Improving a minibinder against a passerine galectin

The target is a galectin from Passeriformes.

Target sequence: MTPTIKKPKAQKDQREAARSMEGNIEILNLNMKPGNTLKVKGKISADTVGFSINLGCSSRDLALHFNPRFNESVIVCNSKCSDFWQTEHRDHHLPFFRGCTVKFFIEMLSDKFRVKLPDGHEVCFPNRHGYHNINYISIVGGLKIISFKMT

Starting binder: MSDLTEEEAAEILENATVEVELDEDGTIYSASFKFPDLEVIRGPGGSTELTEDSFIVFRFPLEGASLWFVLTKEDGKVVVEKSTEPPAELLQ

This is the structural model for those sequences.
């Protein structure tokens, strides 16, 4: 049963530009394990300050926060425990460009995460809290996801 | 006036389509979400296992509302439940 009251679609077409999906998605009850790889393909917004891919067990507990920042020309990685950010890792090799479509990979290993960037550079970040699986993924900011695949 | 009304969110959800591909062992290979007035978004697939006793939830925040999709498996087939409210499965 569809619990909806419909609006005329013709008026919605004229307001298409004012209604857009945020660059956000949350995925819950996932089971990513060591040996699994996330393949991410998306378009970076032309005017964004950055985006993040977050892997953990909740929004408060993250094994990996992967955060390209365009205004600082840096990739920031961090972890979060009980809603407290820990020590940042910074990599000043940023092979992402605003307005472009990108494809990159996040590999989970038992002792670290390995992010394979479009130009072949890798960013590694330790599995600080010994996660055996990732149940929660979020994508925030100026990355419009085209495809998101785990293998 | 920037937030969607309940009726607006329900209309978007009613017109959304979800395509789910299973691999040969019944694991979700991919899930694709298409919204008529919004950009196409694809979800995770591959080694994400969906069993008869489990579920996977996708939440898409949109202008003060949320679009929820719950993927479950019944009799070997994927069942997709769509809602503007948090699914009951998350309340357990």

All structures and binding outcomes here come from computation, not measurement.

The first step, E14Q/E63W/L90M, is predicted to be very harmful compared with the starting design. Beforehand, binder loop residues Glu63 and Leu90 rest against target Arg19 and graze target Leu28, respectively, while Glu14 in the first helix has no stable contact. The variant cannot be placed reliably on the target. Bulky tryptophan may suit the arginine less than glutamate does, but its effect is not isolated.

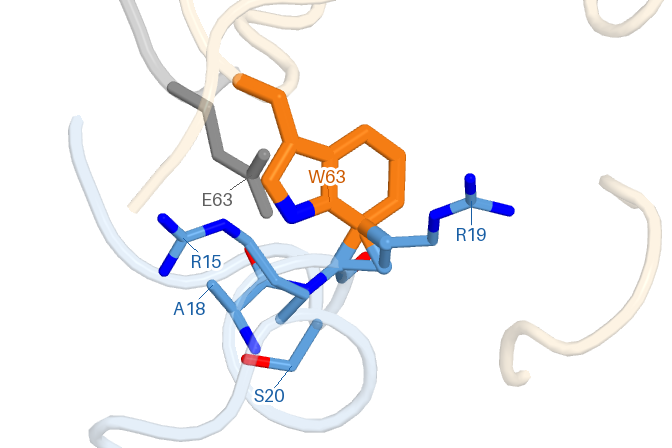
E63W near target Arg15, Ala18, Arg19 and Ser20, with the old side chain gray, the new one orange and target residues blue. Dashes in these pictures mark polar contacts in a single prediction; a bond that most other predictions lack is treated as absent in the text.

G43T, in the binder's third strand, is predicted to be neutral and is not kept. Glycine brushes target Phe148 and Lys149, whereas threonine brushes Ile145 and Ile146, apparently trading one marginal contact for another.

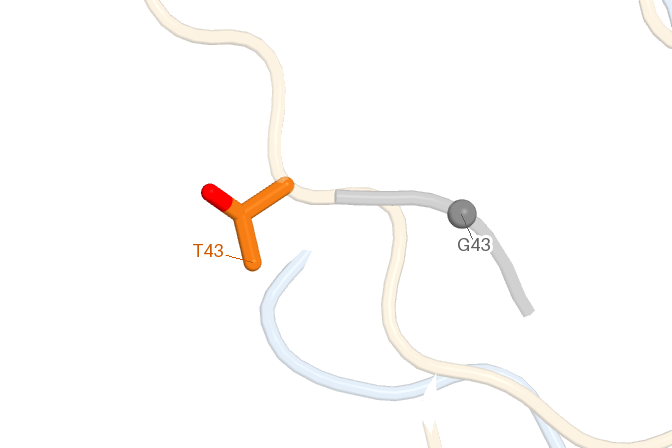
G43T, with the two designs superimposed.

F58I brings a large predicted loss. Phe58, in the binder's fourth strand, lies against target Ile27, and with isoleucine no dependable binding mode emerges. Both side chains are hydrophobic, so the reach and flat face of the ring probably matter.

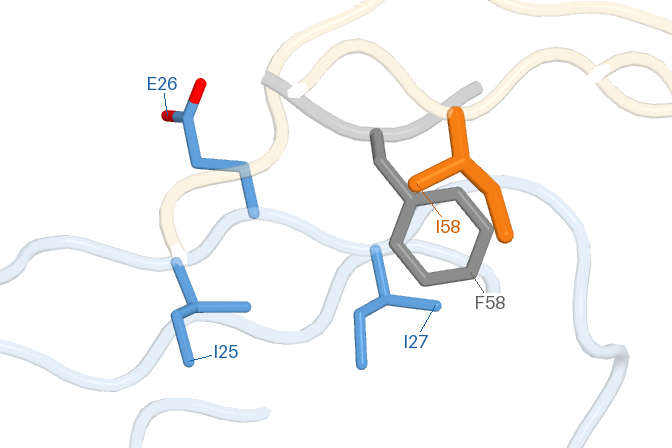
F58I beside target Ile25, Glu26 and Ile27.

On the same strand, F60Y is predicted to be deleterious. Binder Phe60 sits against target Met21 and Ile25, while the tyrosine variant's placement is uncertain. Tyrosine adds only a hydroxyl, which may be costly to bury among nonpolar side chains that offer it no good hydrogen bond.

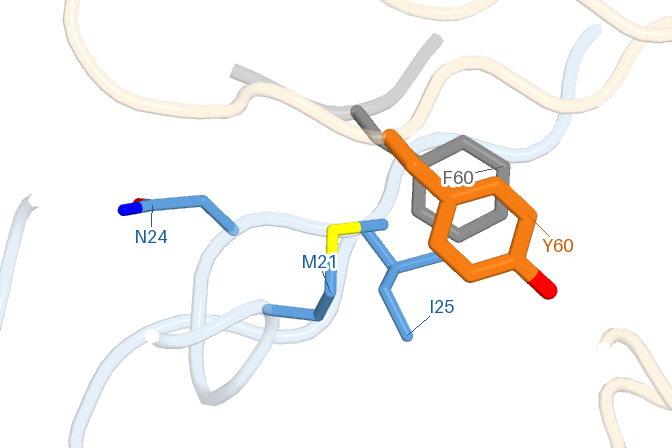
F60Y with target Met21, Asn24 and Ile25.

E8S/V57E/L62V is predicted to be strongly harmful. In the starting binder, Glu8 forms a salt bridge with target Arg19, Leu62 touches target Met21, and Val57 meets target Leu28 through both packing and backbone hydrogen bonding. The variant has no convincing docked position. A charge beside the leucine is a plausible cause, although the other substitutions could contribute.

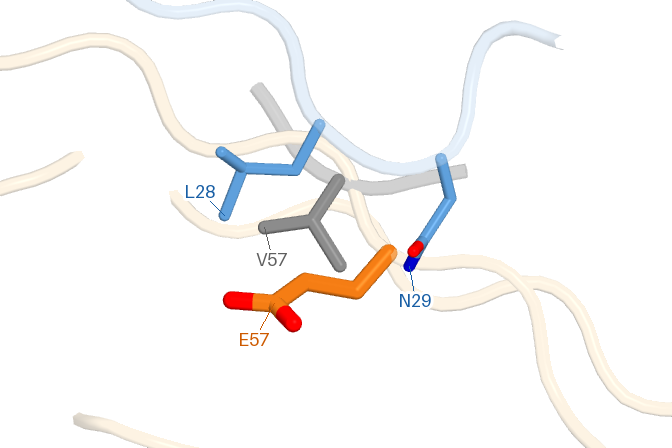
V57E next to target Leu28 and Asn29.

V40E/A88E yields a predicted gain and becomes the running best. Both positions lie in binder loops. Residue 40 only skims target Ile145 before and after, residue 88 has no lasting contact in either form, and binder Glu63 loses its packing against target Arg19. These contacts do not explain the gain.

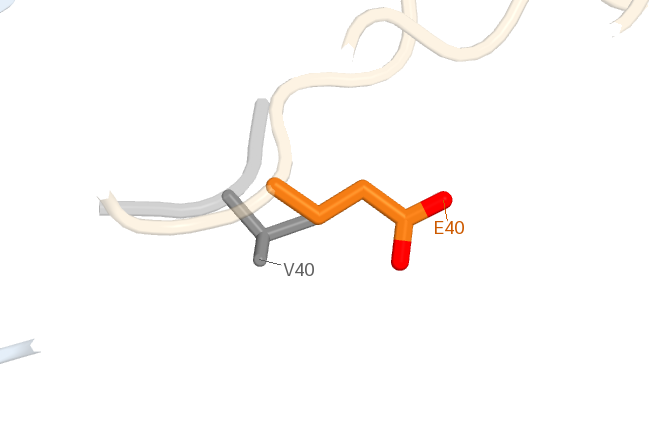
V40E in the binder.

G45E, in the third strand, is predicted to be harmful and is set aside. Gly45 has no persistent contact in the running best, whereas Glu45 makes a backbone hydrogen bond with target Phe148. The loss is unexplained, and it shows that a new hydrogen bond need not improve a design.

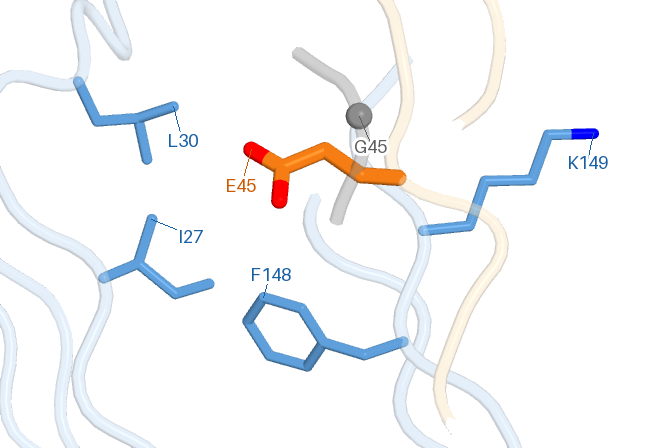
G45E among target Ile27, Leu30, Phe148 and Lys149.

A large predicted loss follows Y29I/F60V. Tyr29, in the binder's second strand, only grazes target Lys149, while binder Phe60 presses against target Ile25. With both replaced, the complex is no longer modelled reliably. Valine may be too short to fill the ring's space. That would agree with this position's sensitivity to tyrosine, though Y29I cannot be excluded.

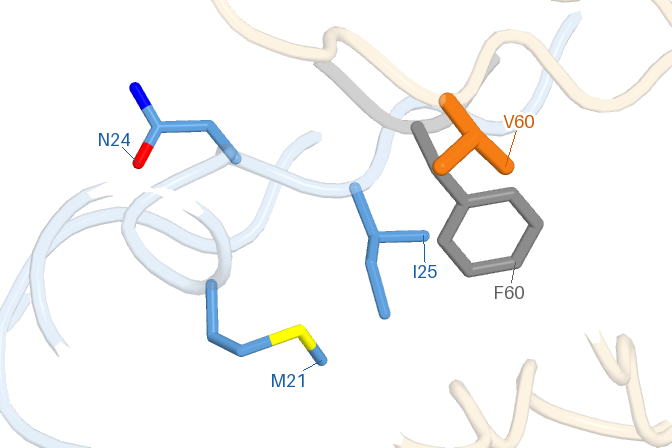
F60V with target Met21, Asn24 and Ile25.

P61T is predicted to be beneficial and joins V40E/A88E in the running best. Binder Pro61, in the fourth strand, leans on target Glu22 and Asn24. Threonine retains the Asn24 contact and adds a backbone hydrogen bond to it. Proline lacks an amide hydrogen and restricts the backbone, so replacing it probably lets the binder and target strands pair further.

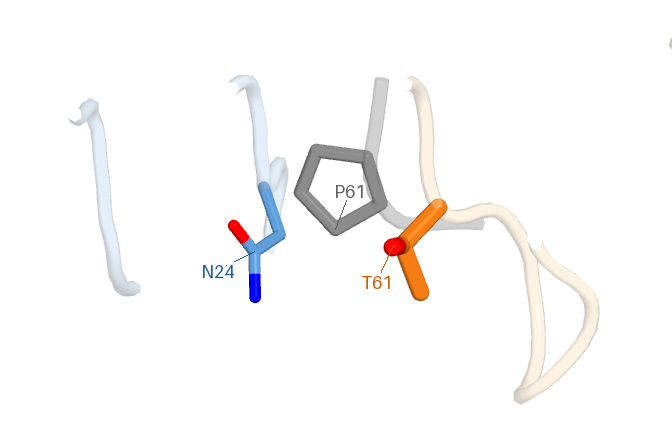
P61T beside target Asn24, with the two designs superimposed.

The next step, R42K/R59A, is predicted to be highly deleterious. Binder Lys42 preserves the backbone bonds to target Ile146 and Phe148 and adds packing against Ser147. Binder Ala59 keeps its backbone bond to target Glu26 but gives up arginine's packing and salt bridge there, and binder Phe55 stops resting on target Asn29. Losing the charge pair is the likeliest cause, though neither substitution is tested alone.

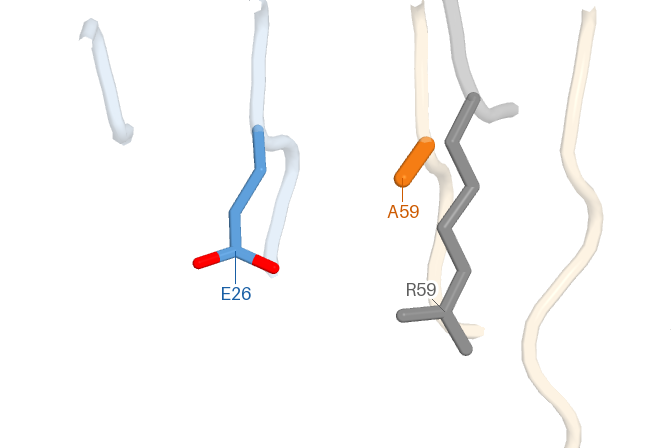
R59A opposite target Glu26.

V57M is predicted to be harmless but offers no gain, so valine stays. Methionine maintains both the backbone bond and the packing with target Leu28, although binder Phe55 loses its packing against target Asn29. Position 57 seems to accept nonpolar side chains of different shapes.

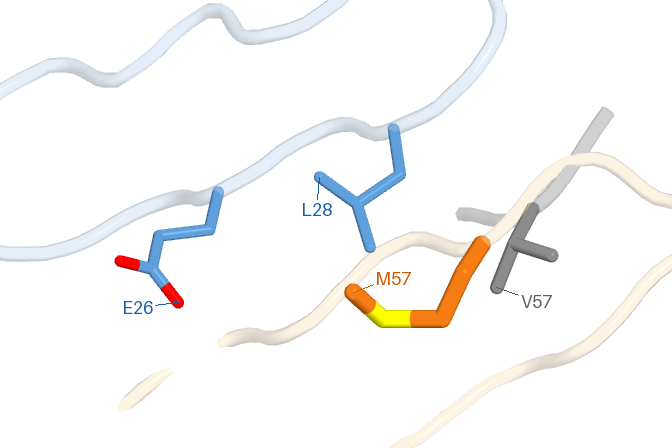
V57M near target Glu26 and Leu28.

P44W/G45Y/R59M gives a large predicted loss. In the running best, Pro44 nestles against target Leu30 and Phe148, Gly45 skims target Lys149 and Met150, and Arg59 pairs with target Glu26. No trustworthy arrangement is found for the variant. Adjacent aromatic rings may crowd the third strand, and methionine cannot form the salt bridge, but these effects cannot be separated.

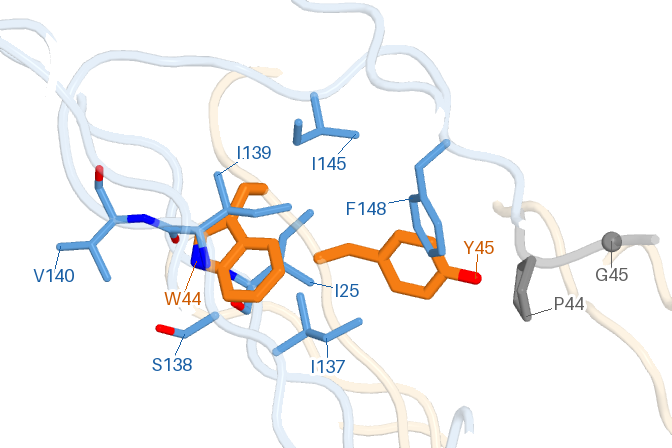
P44W and G45Y overlaid on the earlier design's pose, with target residues including Ile25, Ile145 and Phe148.

G46K is predicted to be very harmful. Gly46 sits in the loop just after the binder's third strand, lightly touching target Lys149 and Met150, and the lysine variant cannot be docked with confidence. The loop may need glycine's flexibility, or the new positive charge may be repelled by Lys149.

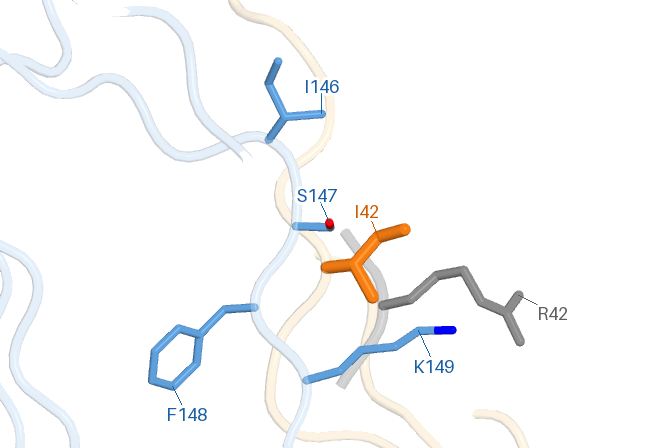
R42I alongside target Ile146, Ser147, Phe148 and Lys149.



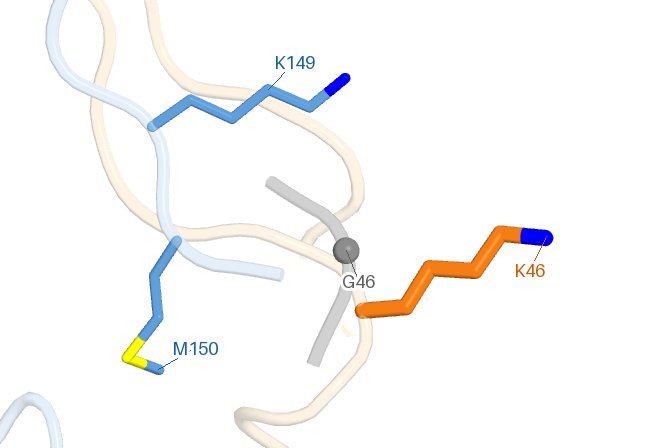
G46K near target Lys149 and Met150.

G45E, tried on the present running best, is predicted to be helpful and is carried forward. Glycine's faint contacts with target Lys149 and Met150 give way to a backbone hydrogen bond with Met150, while binder Phe55 loses its packing against target Asn29. The earlier, unfavorable attempt lacked Thr61 and bonded to target Phe148 instead. The value of this substitution may therefore depend on how the rest of the binder seats the strand.

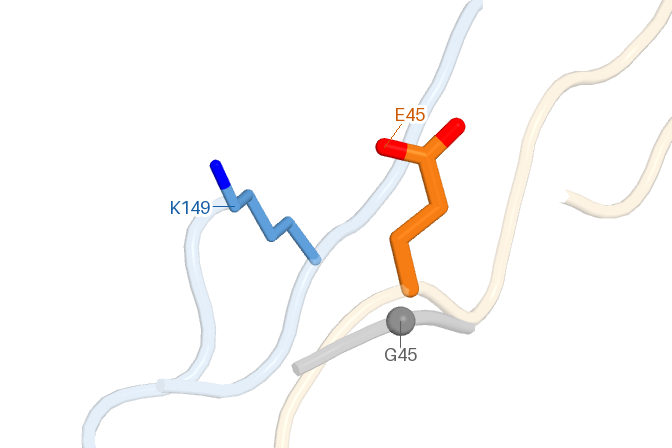
G45E beside target Lys149.

E39D/I41T/R42I is predicted to be severely deleterious. Binder residue 39 has no stable contact either way, and Thr41 loses isoleucine's light contacts with target Ile25, Ile145, Ile146 and Phe148. The binder shifts, so that Ile42 meets target Met21 instead of pairing with Ile146 and Phe148. Binder Pro44 leaves target Leu30, and binder Glu45 moves its backbone bond from target Met150 to Phe148. A new salt bridge from binder Glu40 to target Lys144 apparently cannot offset the disturbed pairing.

R42I alone need not cause this shift. It also features in R42I/S47M/F55W, the step taken just before G46K, which is predicted to be harmful against the running best of that point and is not kept. There, Ile42 retains the backbone bonds to target Ile146 and Phe148 and touches Ser147. In the binder's loop, Trp55 preserves phenylalanine's contacts with target Asn29, while Met47 loses serine's backbone bond to target Met150. That loss cannot be assigned to any one substitution.

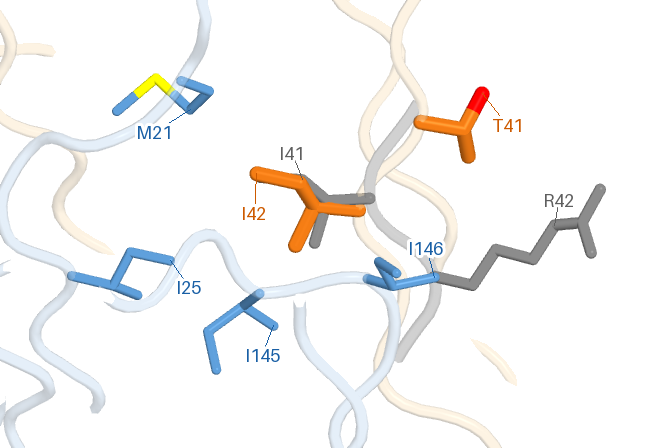
R42I and I41T with target Met21, Ile25, Ile145 and Ile146, the two designs superimposed.

I28L/P44I/S47P produces a predicted gain and becomes the running best. Binder loop residue 28 makes no regular contact before or after. Ile44 keeps proline's packing against target Leu30 but not Phe148, and Pro47 gives up serine's backbone bond to target Met150. Binder Glu45 also loses its bond to Met150 but now lies against target Lys149, and binder Thr48 leaves Leu30. Isoleucine may suit a strand better than proline, and glutamate complements lysine, but no single substitution can be credited.

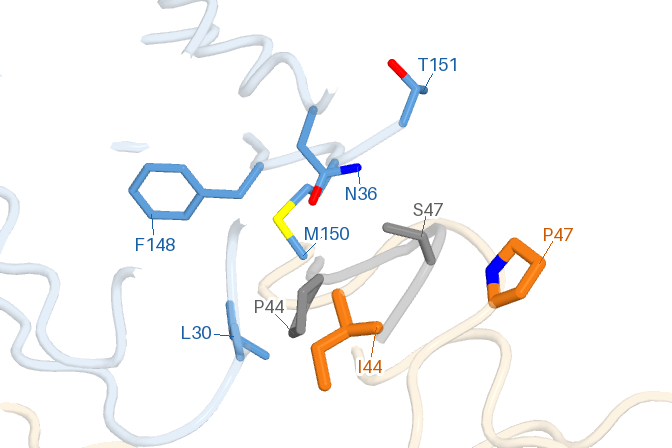
P44I and S47P with target Leu30, Asn36, Phe148, Met150 and Thr151.

G43T, repeated on this running best, is predicted to be strongly harmful. Glycine only brushes target Phe148, whereas threonine bonds to its backbone as the binder shifts. Binder Arg42 loses its backbone bonds to target Ile146 and Phe148 and its packing against Ser147. New contacts from binder Glu40, Ile44 and Glu45 to target Lys144, Phe148 and Met150, respectively, do not compensate. Threonine was neutral in the starting design, perhaps because Arg42 had no such backbone pairing to lose.

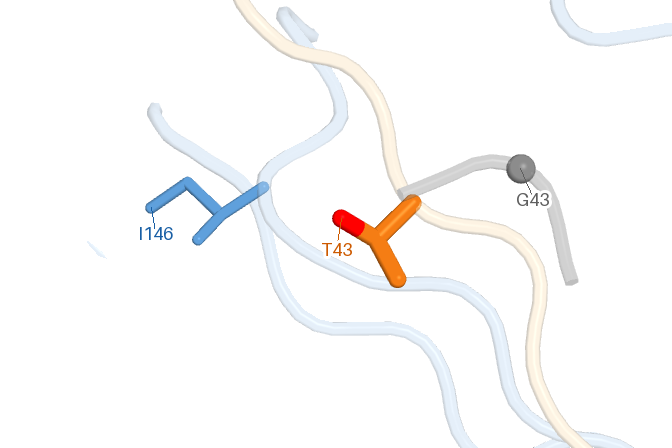
G43T near target Ile146, with the two designs superimposed.

The best design overall carries I28L/V40E/P44I/G45E/S47P/P61T/A88E and represents a large predicted gain over the start.

Final binder: MSDLTEEEAAEILENATVEVELDEDGTLYSASFKFPDLEEIRGIEGPTELTEDSFIVFRFTLEGASLWFVLTKEDGKVVVEKSTEPPEELLQ

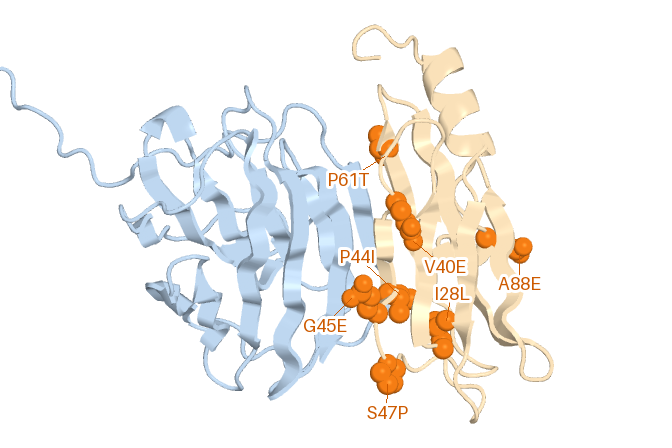
The final complex, with the target pale blue, the binder pale orange and side chains that differ from the start as orange spheres.

The predictions favor a binder that pairs its strands with the target's. Along the binder's fourth strand, residues 57, 59 and 61 bond to the backbones of target Leu28, Glu26 and Asn24. The preferred side chains are nonpolar valine or methionine at 57, phenylalanine at 58 and 60 against target Ile27 and Ile25, probably arginine at 59 for its salt bridge to Glu26, and threonine over proline at 61.

Along the third strand, the predictions favor Arg42 paired with the backbone of target Ile146 and Phe148, glycine at 43, a modest hydrophobic residue at 44 against target Leu30 and, once Thr61 is present, glutamate at 45 beside target Lys149. Glycine is preferred in the loop at 46. The changes to avoid, on these predictions, are shrinking or hydroxylating the fourth strand's rings as tried here, placing lysine at 46, probably placing a charge at 57, and gaining local contacts at the expense of established strand pairing.